Interviewer: The starting design is an antibody Fv against a nucleotidyltransferase from Dyadobacter.

The target sequence is: MNKLEMYKEAIVKLCRAHKVKSLYAFGSVLTDRFDADSDIDLIVDFTPMQVEDYADNYFDFKFSLQDIFKRPVDLLEEKAIKNPYFLQNINKQKQLVYGQ

The starting design is: VH: QVQLLESGGKLVKPGGSLRLSCAASGFTISNYHMIWIRQAPGKGLEWISYIFPRSRSAIYADSLMGRFTISRDNAKNSLYLQMNSLRTEDTAVYYCARHLRYRYGSSDNDNQSFHWGQGTLVTVSS VL: DIVMTQSPLSLPVTPGEPASISCRSSQSLLDPEGYTDLEWYLQKPGQSPQLLIYLASKRASGVPDRFSGSGSGTDFTLKISRVEAEDAGVYYCMQKLLFEFTFGGGTKVEIK

A model of the two together, with the target as the first chain:
């Protein structure tokens, strides 16, 4: 069972508390290459919120995820991804963690 | 020196509302997770709510759904618990507590999991 | 929700004798990184709880070495090697694996 499954209940509660619309995993966490030195790669989309609240919400969510996984989390905002080839590649291999 | 002082506990009637305060000193409240925990007379400890550092994000015990709201005022360095639709079973001593800020990447400041306040008594009775 | 079950509910103890308190969680508290976020607290009459043991087995600062914690997974034990009068109170275990915190029902230690 991978790390995402082991912490699923905590991740769901954290997502609810931080206005997460959807959360996907990608990268090595989904593969046999995942090891003790691997980062957790996630892509998030938040529901709308006031601009002045966004940064606090993002970093609180990111740091709380790092507390769950006890390792670095690369948290990408879906709408901030500008490289179409990178986005296309992620969309082919991502796994839903929270939302629809 | 870290201190937490709860206030606002009093006698209220069922269906009433009450706001508790917790004044913090010796640390900046927005840098830590803050928690409310209660203890009914002669009973055990029950976690109520948890507010995250800096954001307005919070998690509540399922049994309290929709009746209580945790918040903080950074300018006053204070934590609040707004309690609505109070019931007799809400009678308890209410404690605020400080929890570690983000653990990962921080120096191990050893696990003093909660720094507790002294508590304030809320009595819900006709 | 992780349910924490303590036993016994009440424990009368003769001064100088050992005491043992059990705590069981409804699911494993062992984190994949090797941490076990289980704590023990003592609440003396009229006081707020004070931390005794963290990470299942580590004594908090200032806690006498007669207190020890052990266990992993789902079964945990707090032992007092030689009970003193000041040890009277209610002992609670608490889990912190998730963002929600759950306490055991408490064990009242009475000195005879």
């Amino acid at each position: 069972m991978n790390k995402l499954e082991m912490y699923k209940e905590a991740i769901v509660k954290l997502c609810r508390a931080h206005k997460v619309k959807s959360l996907y995993a990608f990268g090595s966490v989904l593969t046999d290459r995942f090891d003790a030195d691997s980062d957790i790669d996630l892509i998030v989309d938040f529901t709308p919120m006031q601009v002045e609240d966004y940064a606090d919400n993002y970093f609180d969510f990111k740091f709380s995820l790092q507390d769950i996984f006890k390792r670095p989390v690369d948290l990408l905002e879906e709408k901030a991804i500008k490289n179409p080839y990178f986005l296309q590649n992620i969309n082919k291999q991502k796994q839903l963690v929270y939302g629809q | 020196q870290v201190q937490l002082l709860e206030s606002g506990g009093k006698l209220v009637k069922p269906g009433g509302s009450l706001r508790l305060s917790c004044a913090a000193s010796g640390f900046t409240i927005s840098n830590y997770h803050m928690i409310w925990i209660r203890q009914a007379p002669g009973k055990g400890l029950e976690w109520i709510s948890y507010i995250f550092p800096r954001s307005r994000s919070a998690i509540y015990a399922d049994s309290l759904m929709g009746r209580f709201t945790i918040s903080r005022d950074n300018a006053k360095n204070s934590l609040y618990l707004q309690m609505n639709s109070l019931r007799t079973e809400d009678t308890a001593v209410y404690y605020c507590a400080r929890h570690l800020r983000y653990r990962y990447g921080s120096s191990d400041n050893d696990n003093q999991s909660f720094h507790w306040g002294q508590g304030t008594l809320v009595t819900v009775s006709s | 929700d992780i349910v924490m079950t303590q036993s016994p509910l009440s424990l009368p103890v003769t001064p100088g004798e050992p005491a043992s308190i059990s705590c069981r969680s409804s699911q494993s508290l062992l984190d994949p990184e090797g941490y076990t976020d289980l704590e023990w607290y003592l609440q003396k009459p009229g006081q707020s709880p004070q931390l005794l043991i963290y990470l299942a087995s580590k004594r908090a600062s200032g806690v006498p070495d007669r207190f020890s914690g052990s266990g992993s997974g789902t079964d945990f034990t707090l032992k007092i090697s030689r009970v003193e009068a000041e040890d009277a109170g209610v002992y609670y275990c608490m889990q912190k694996l998730l963002f929600e915190f759950t306490f055991g029902g408490g064990t009242k230690v009475e000195i005879k």

With residues numbered sequentially along each chain, rather than by an antibody scheme, how does it sit?

Designer: Every structure and every effect on binding here is a computed prediction, not a measurement. The antibody covers a mostly helical surface. In CDR-H2, heavy-chain Phe52 rests against target Leu14, His18 and Asp60, while heavy-chain Ser55 and Ser57 supply hydrogen bonds. CDR-H3 hydrogen-bonds to target Asp60 and Asp67 and reaches the loop beyond them. In CDR-L1, light-chain Asp31 and Glu33 form salt bridges with a basic patch of target Lys3, Lys70 and Arg71. CDR-L3 lies over target Ala10, Lys13, Leu14 and Ile68.

Interviewer: Each step starts from the parent, the best design so far. Can the heavy-chain Tyr102→Trp variant out-bind it?

Designer: No, it is predicted to fall short. This CDR-H3 tyrosine hydrogen-bonds to target Asp60 and lies against target Phe63. Tryptophan gives up both for target Asp67 and Lys70, and heavy-chain Tyr104 loses some packing. The larger ring, lacking the hydroxyl, seems unable to occupy the same site.

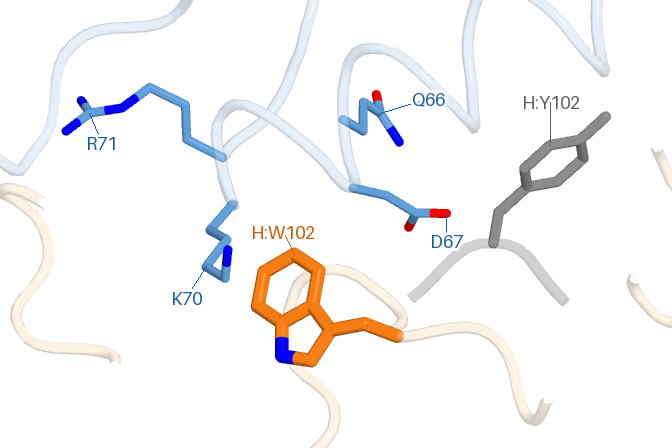
Heavy-chain Tyr102→Trp, with the old binder laid onto the new pose, shows the old side chain in gray, the new in orange, and target Gln66, Asp67, Lys70 and Arg71 in blue. Dashes in these pictures mark polar contacts in a single prediction; the text counts only contacts that most of the models share.

Interviewer: Does heavy-chain Ser55→Ile reduce binding to the target?

Designer: Yes, it sharply reduces predicted binding. The CDR-H2 serine hydrogen-bonds to target Asp60, whereas isoleucine leans on target His18 and Asp56. CDR-H3 also loses hydrogen bonds, from heavy-chain Tyr102 to target Asp60 and from heavy-chain Arg103 to target Asp67. A branched hydrocarbon probably disrupts the polar network here.

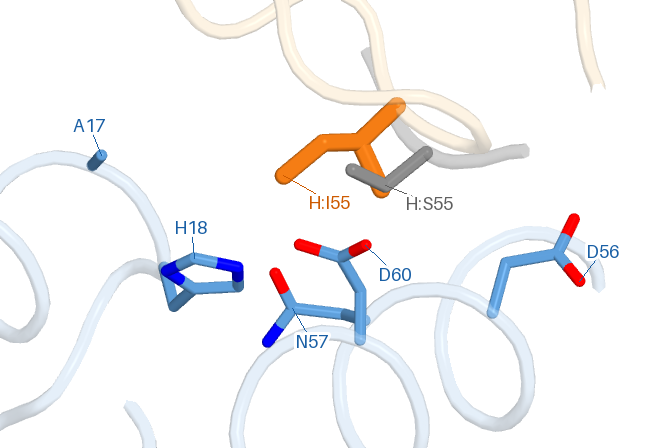
Heavy-chain Ser55→Ile is shown with target His18, Asp56 and Asp60.

Interviewer: Evaluate light-chain Pro32→Ile: better binder, worse binder, or equivalent?

Designer: A worse binder, as modelled. Proline in CDR-L1 touches target Met6 and Tyr7. Isoleucine leaves the methionine, reaches target Phe34 and Phe69, and adds a backbone hydrogen bond to target Tyr7. Despite further gains elsewhere, heavy-chain Tyr102 loses its bond to target Asp60, suggesting that the antibody settles differently at a net cost.

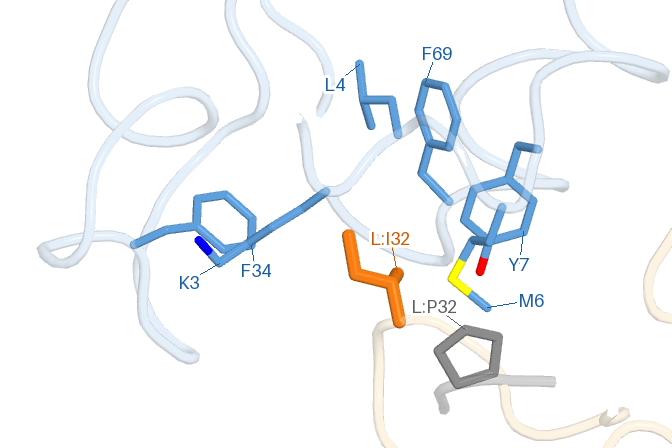
Light-chain Pro32→Ile is shown with target Met6, Tyr7, Phe34 and Phe69.

Interviewer: Can light-chain Tyr35→Ile out-bind the parent?

Designer: No, the prediction is a tie, so the parent stays. The CDR-L1 tyrosine rests on target Lys70, which isoleucine only grazes. That ring contact apparently contributes little.

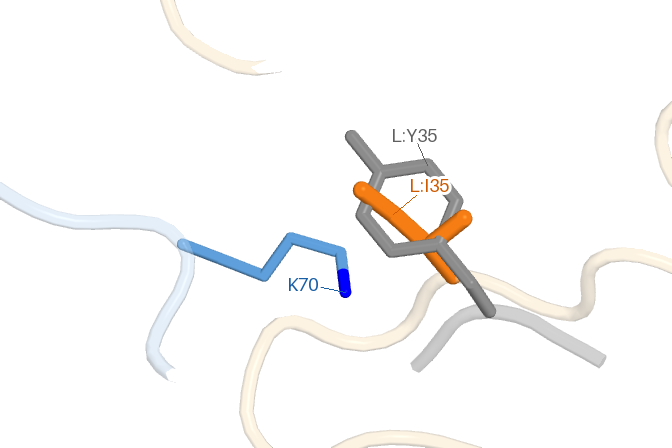
Light-chain Tyr35→Ile is shown with target Lys70.

Interviewer: Do heavy-chain Ile59→Tyr and light-chain Asp31→Met together reduce binding?

Designer: Yes, the predicted loss is large. In the parent, the CDR-H2 isoleucine sits against target Lys13 and Ala17, and the CDR-L1 aspartate pairs with target Lys70. The variant cannot be placed reliably on the target, so there are no new contacts to explain the result, and neither mutation can be blamed alone.

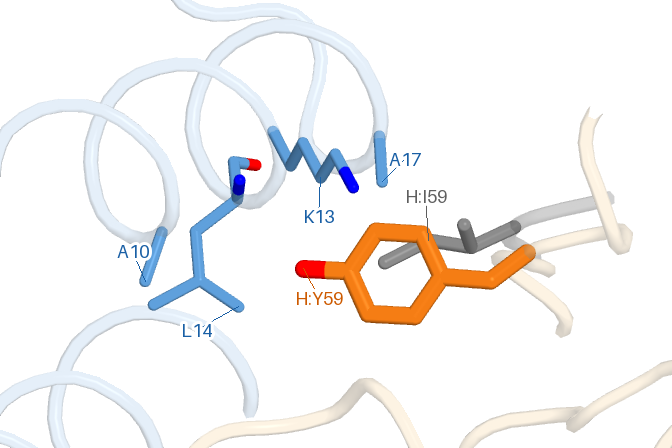
Heavy-chain Ile59→Tyr is shown with target Ala10, Lys13, Leu14 and Ala17.

Interviewer: Is light-chain Glu33→Arg better, worse, or equivalent?

Designer: Worse, by prediction. Glutamate forms salt bridges with target Lys3 and Arg71. Arginine loses both, although it stays against target Lys70 and hydrogen-bonds to its backbone. A positive charge is probably unwelcome in such a basic patch.

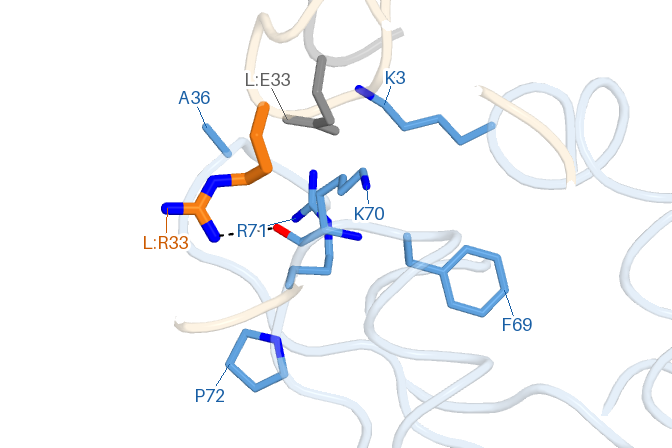
Light-chain Glu33→Arg is shown with target Lys3, Lys70 and Arg71.

Interviewer: Can heavy-chain Ser57→Leu bind more tightly than the parent?

Designer: No, it is predicted to fall far short. Both side chains touch target Ala17 and His18, but only serine hydrogen-bonds to that alanine's backbone. Light-chain Leu98 also comes away from target Ala10. Hydrophobic bulk appears a poor substitute for a small, well-placed hydroxyl.

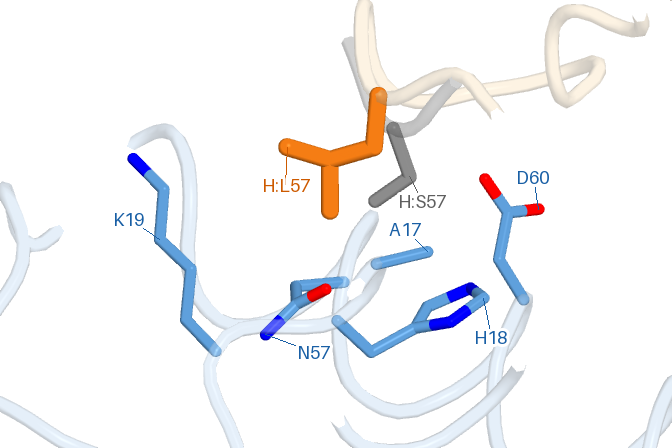
Heavy-chain Ser57→Leu is shown with target Ala17, His18 and Lys19.

Interviewer: Does heavy-chain Tyr104→Pro weaken binding?

Designer: Yes, computed binding drops. This CDR-H3 tyrosine spreads across target Gln66, Lys70, Arg71 and Pro72, and its backbone hydrogen-bonds to target Asp67. Proline merely brushes target Gln66, and heavy-chain Tyr102 and Arg103 lose their hydrogen bonds too. Proline has no backbone NH and restricts the loop's shape, so the cost may go beyond the missing aromatic ring.

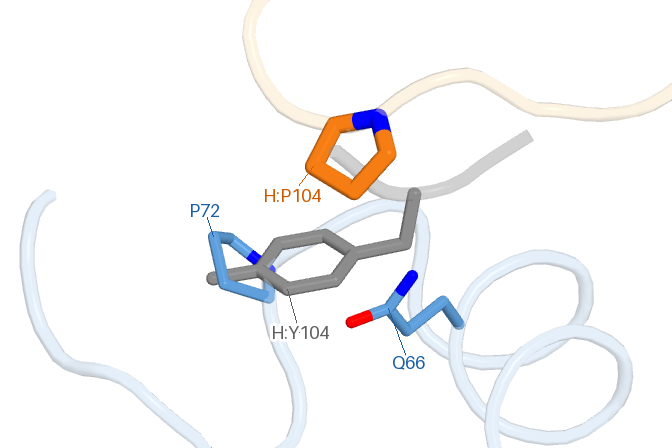
Heavy-chain Tyr104→Pro is shown with target Gln66 and Pro72, the old binder laid onto the new pose.

Interviewer: Evaluate light-chain Glu33→Gln with light-chain Phe99→Ile: better, worse, or equivalent?

Designer: A better predicted binder, and it becomes the parent. Glutamine gives up the salt bridges to target Lys3 and Arg71 but stays against target Lys70. In CDR-L3, isoleucine keeps phenylalanine's contacts with target Leu14 and Ile68 and adds target Ala10 and Lys13. Heavy-chain Asp62, in the framework, gains a salt bridge to target Lys13, while light-chain Asp31 loses its bridge and light-chain Pro32 leaves target Met6. Isoleucine may fit the helix more closely, but the two mutations cannot be credited separately.

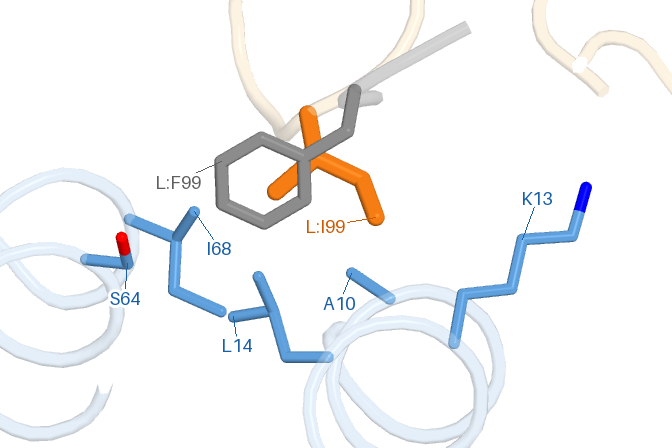
Light-chain Phe99→Ile is shown with target Ala10, Lys13, Leu14 and Ile68.

Interviewer: Can light-chain Leu97→Phe out-bind this new parent?

Designer: Yes, it is predicted to, and the mutation carries forward. The CDR-L3 leucine only skims target Lys70, whereas phenylalanine settles against target Met6. Light-chain Pro32 regains that methionine, and light-chain Gln33 gains a hydrogen bond to target Arg71. Aromatic rings pair well with methionine, which plausibly puts an underused position to work.

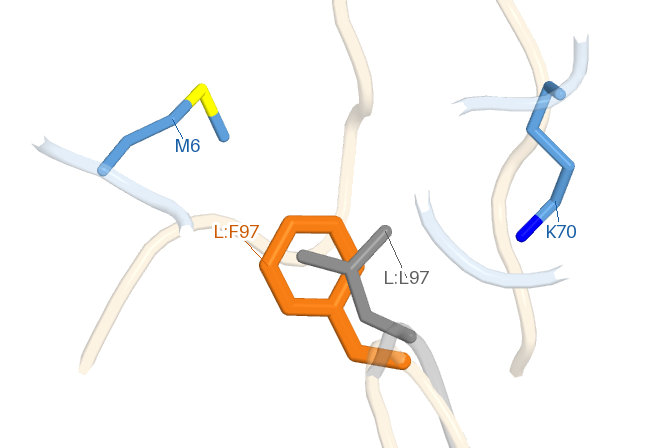
Light-chain Leu97→Phe is shown with target Met6 and Lys70.

Interviewer: Does light-chain Pro32→Leu reduce binding?

Designer: Yes, in the prediction it does. Leucine keeps target Met6 and adds target Tyr7 and Phe34, with a backbone hydrogen bond to the tyrosine. However, heavy-chain Tyr102 loses target Asp60, and heavy-chain Asp62 loses its salt bridge. As with isoleucine here, local gains come with distant losses, so proline may help keep both chains seated.

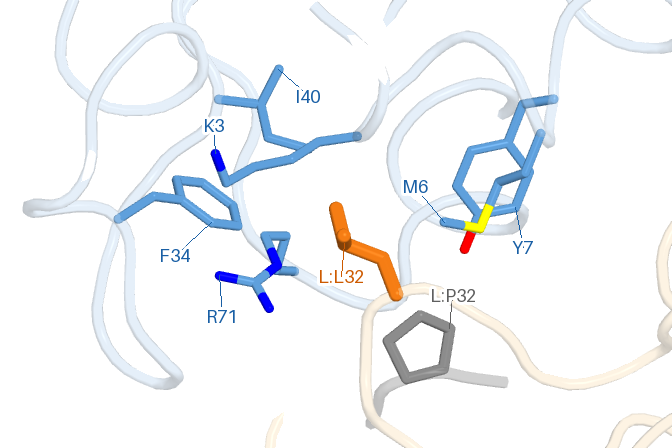
Light-chain Pro32→Leu is shown with target Met6, Tyr7 and Phe34.

Interviewer: How does heavy-chain Ile59→Leu rate: better, worse, or equivalent?

Designer: Equivalent, as computed, and the parent keeps isoleucine. Either side chain lies against target Lys13, so this contact seems indifferent to where the hydrocarbon branches.

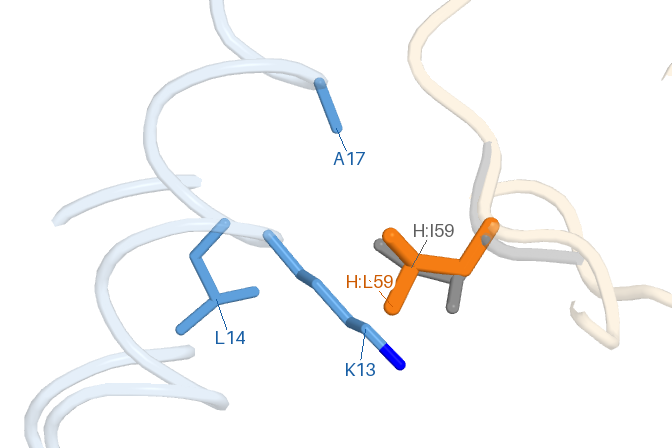
Heavy-chain Ile59→Leu is shown with target Lys13, Leu14 and Ala17.

Interviewer: Can the light-chain Leu98→Ser variant out-bind the parent?

Designer: No, it is expected to fall short. This CDR-L3 leucine covers target Tyr7 and Ala10, while serine hardly reaches target Glu9. Heavy-chain Ile59 picks up target Ala17, but that apparently cannot replace the lost hydrophobic packing.

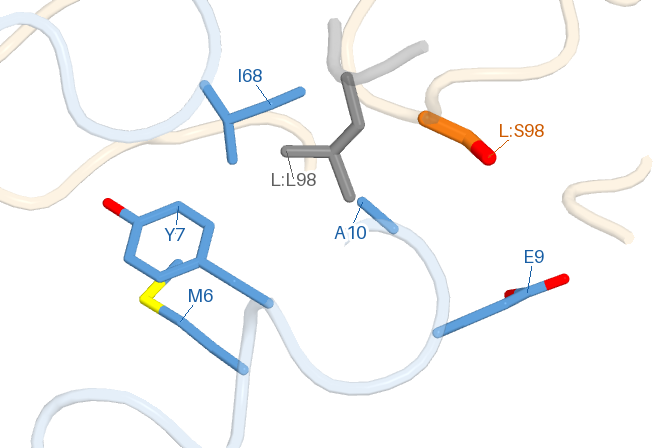
Light-chain Leu98→Ser is shown with target Tyr7, Glu9 and Ala10.

Interviewer: Does combining heavy-chain Arg54→Asn with heavy-chain Tyr102→Trp reduce binding?

Designer: Yes, modelled binding weakens. In CDR-H2, asparagine keeps arginine's contact with target Asp56 and adds packing and a backbone hydrogen bond to target Asp60. Tryptophan loses tyrosine's hold on target Asp60 and Phe63 and makes only glancing contacts, while heavy-chain Arg103 loses its bond to target Asp67. Tryptophan is the likelier cause, given its earlier step alone, but asparagine's own effect is unknown.

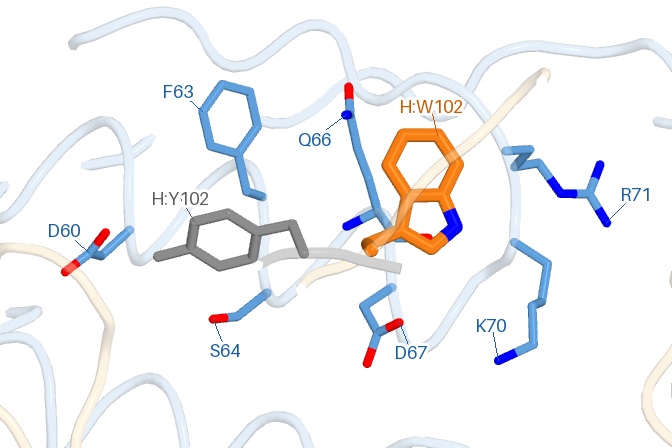
Heavy-chain Tyr102→Trp is shown with target Asp60, Phe63, Asp67 and Lys70.

Interviewer: Evaluate heavy-chain Ser57→Tyr: better binder, worse binder, or equivalent?

Designer: A worse binder, by prediction. Tyrosine keeps target Ala17 and His18 and extends to target Lys19 and Asn57, but the hydrogen bond to the alanine's backbone disappears. Heavy-chain Ile59 also leaves target Lys13. Tyrosine's hydroxyl presumably sits too far out to stand in for serine's.

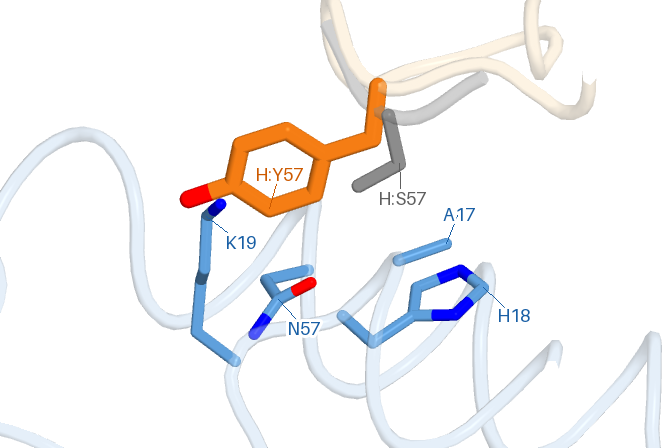
Heavy-chain Ser57→Tyr is shown with target Ala17, His18, Lys19 and Asn57.

Interviewer: Can light-chain Gln33→Met out-bind the parent?

Designer: No, its predicted binding is weaker. Glutamine hydrogen-bonds to target Arg71 and to the backbones of target Ala36 and Lys70. Methionine retains only the packing against that lysine, and light-chain Glu100 ends up near the like charge of target Glu9. The side chains are similar in size, which points to the missing amide.

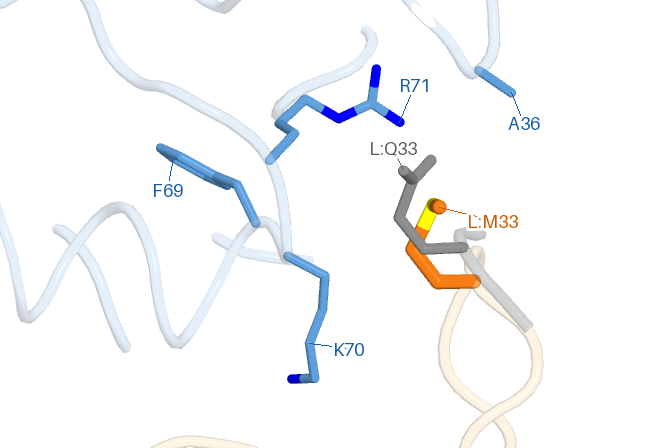
Light-chain Gln33→Met is shown with target Ala36, Lys70 and Arg71.

Interviewer: Which design is best overall?

Designer: The one carrying light-chain Glu33→Gln, Leu97→Phe and Phe99→Ile, with the heavy chain unchanged. It is predicted to bind better than the start, and its interface is modelled with confidence.

Its sequence is: VH: QVQLLESGGKLVKPGGSLRLSCAASGFTISNYHMIWIRQAPGKGLEWISYIFPRSRSAIYADSLMGRFTISRDNAKNSLYLQMNSLRTEDTAVYYCARHLRYRYGSSDNDNQSFHWGQGTLVTVSS VL: DIVMTQSPLSLPVTPGEPASISCRSSQSLLDPQGYTDLEWYLQKPGQSPQLLIYLASKRASGVPDRFSGSGSGTDFTLKISRVEAEDAGVYYCMQKFLIEFTFGGGTKVEIK

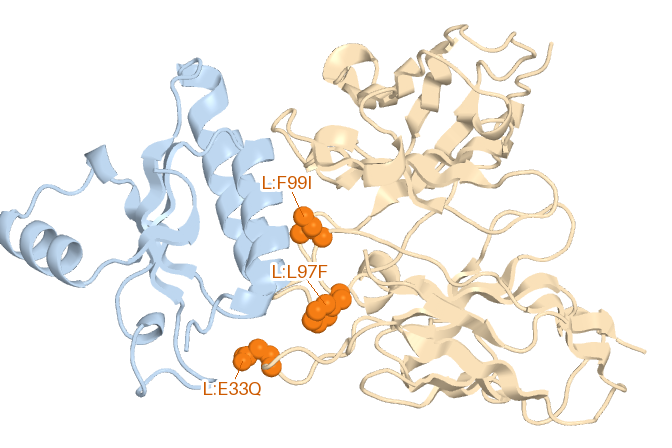
The whole final complex shows the target in pale blue, the binder in pale orange, and side chains that differ from the start as orange spheres.

Interviewer: What does this target want from a binder?

Designer: The predictions favor precisely placed hydrogen bonds from the heavy chain. That means small hydroxyl side chains at heavy-chain Ser55 and Ser57, for target Asp60 and the Ala17 backbone, and heavy-chain Tyr102 reaching that same aspartate. The backbones of heavy-chain Arg103 and Tyr104 hold target Asp67, with the tyrosine ring covering the adjoining loop.

From the light chain, they favor hydrophobic packing along the target helix from Met6 to Leu14, supplied by light-chain Pro32, Phe97, Leu98 and Ile99. Light-chain position 33 suits a polar partner for the basic loop, such as glutamine, over arginine or methionine. There is some latitude at light-chain 35, which tolerates isoleucine, and heavy-chain 59, which tolerates leucine.

They disfavor bulk at the two serines, tryptophan at heavy-chain 102, proline at heavy-chain 104 and serine at light-chain 98. They also disfavor larger aliphatic residues at light-chain 32, where extra local contact accompanies the loss of the hydrogen bond between heavy-chain Tyr102 and target Asp60.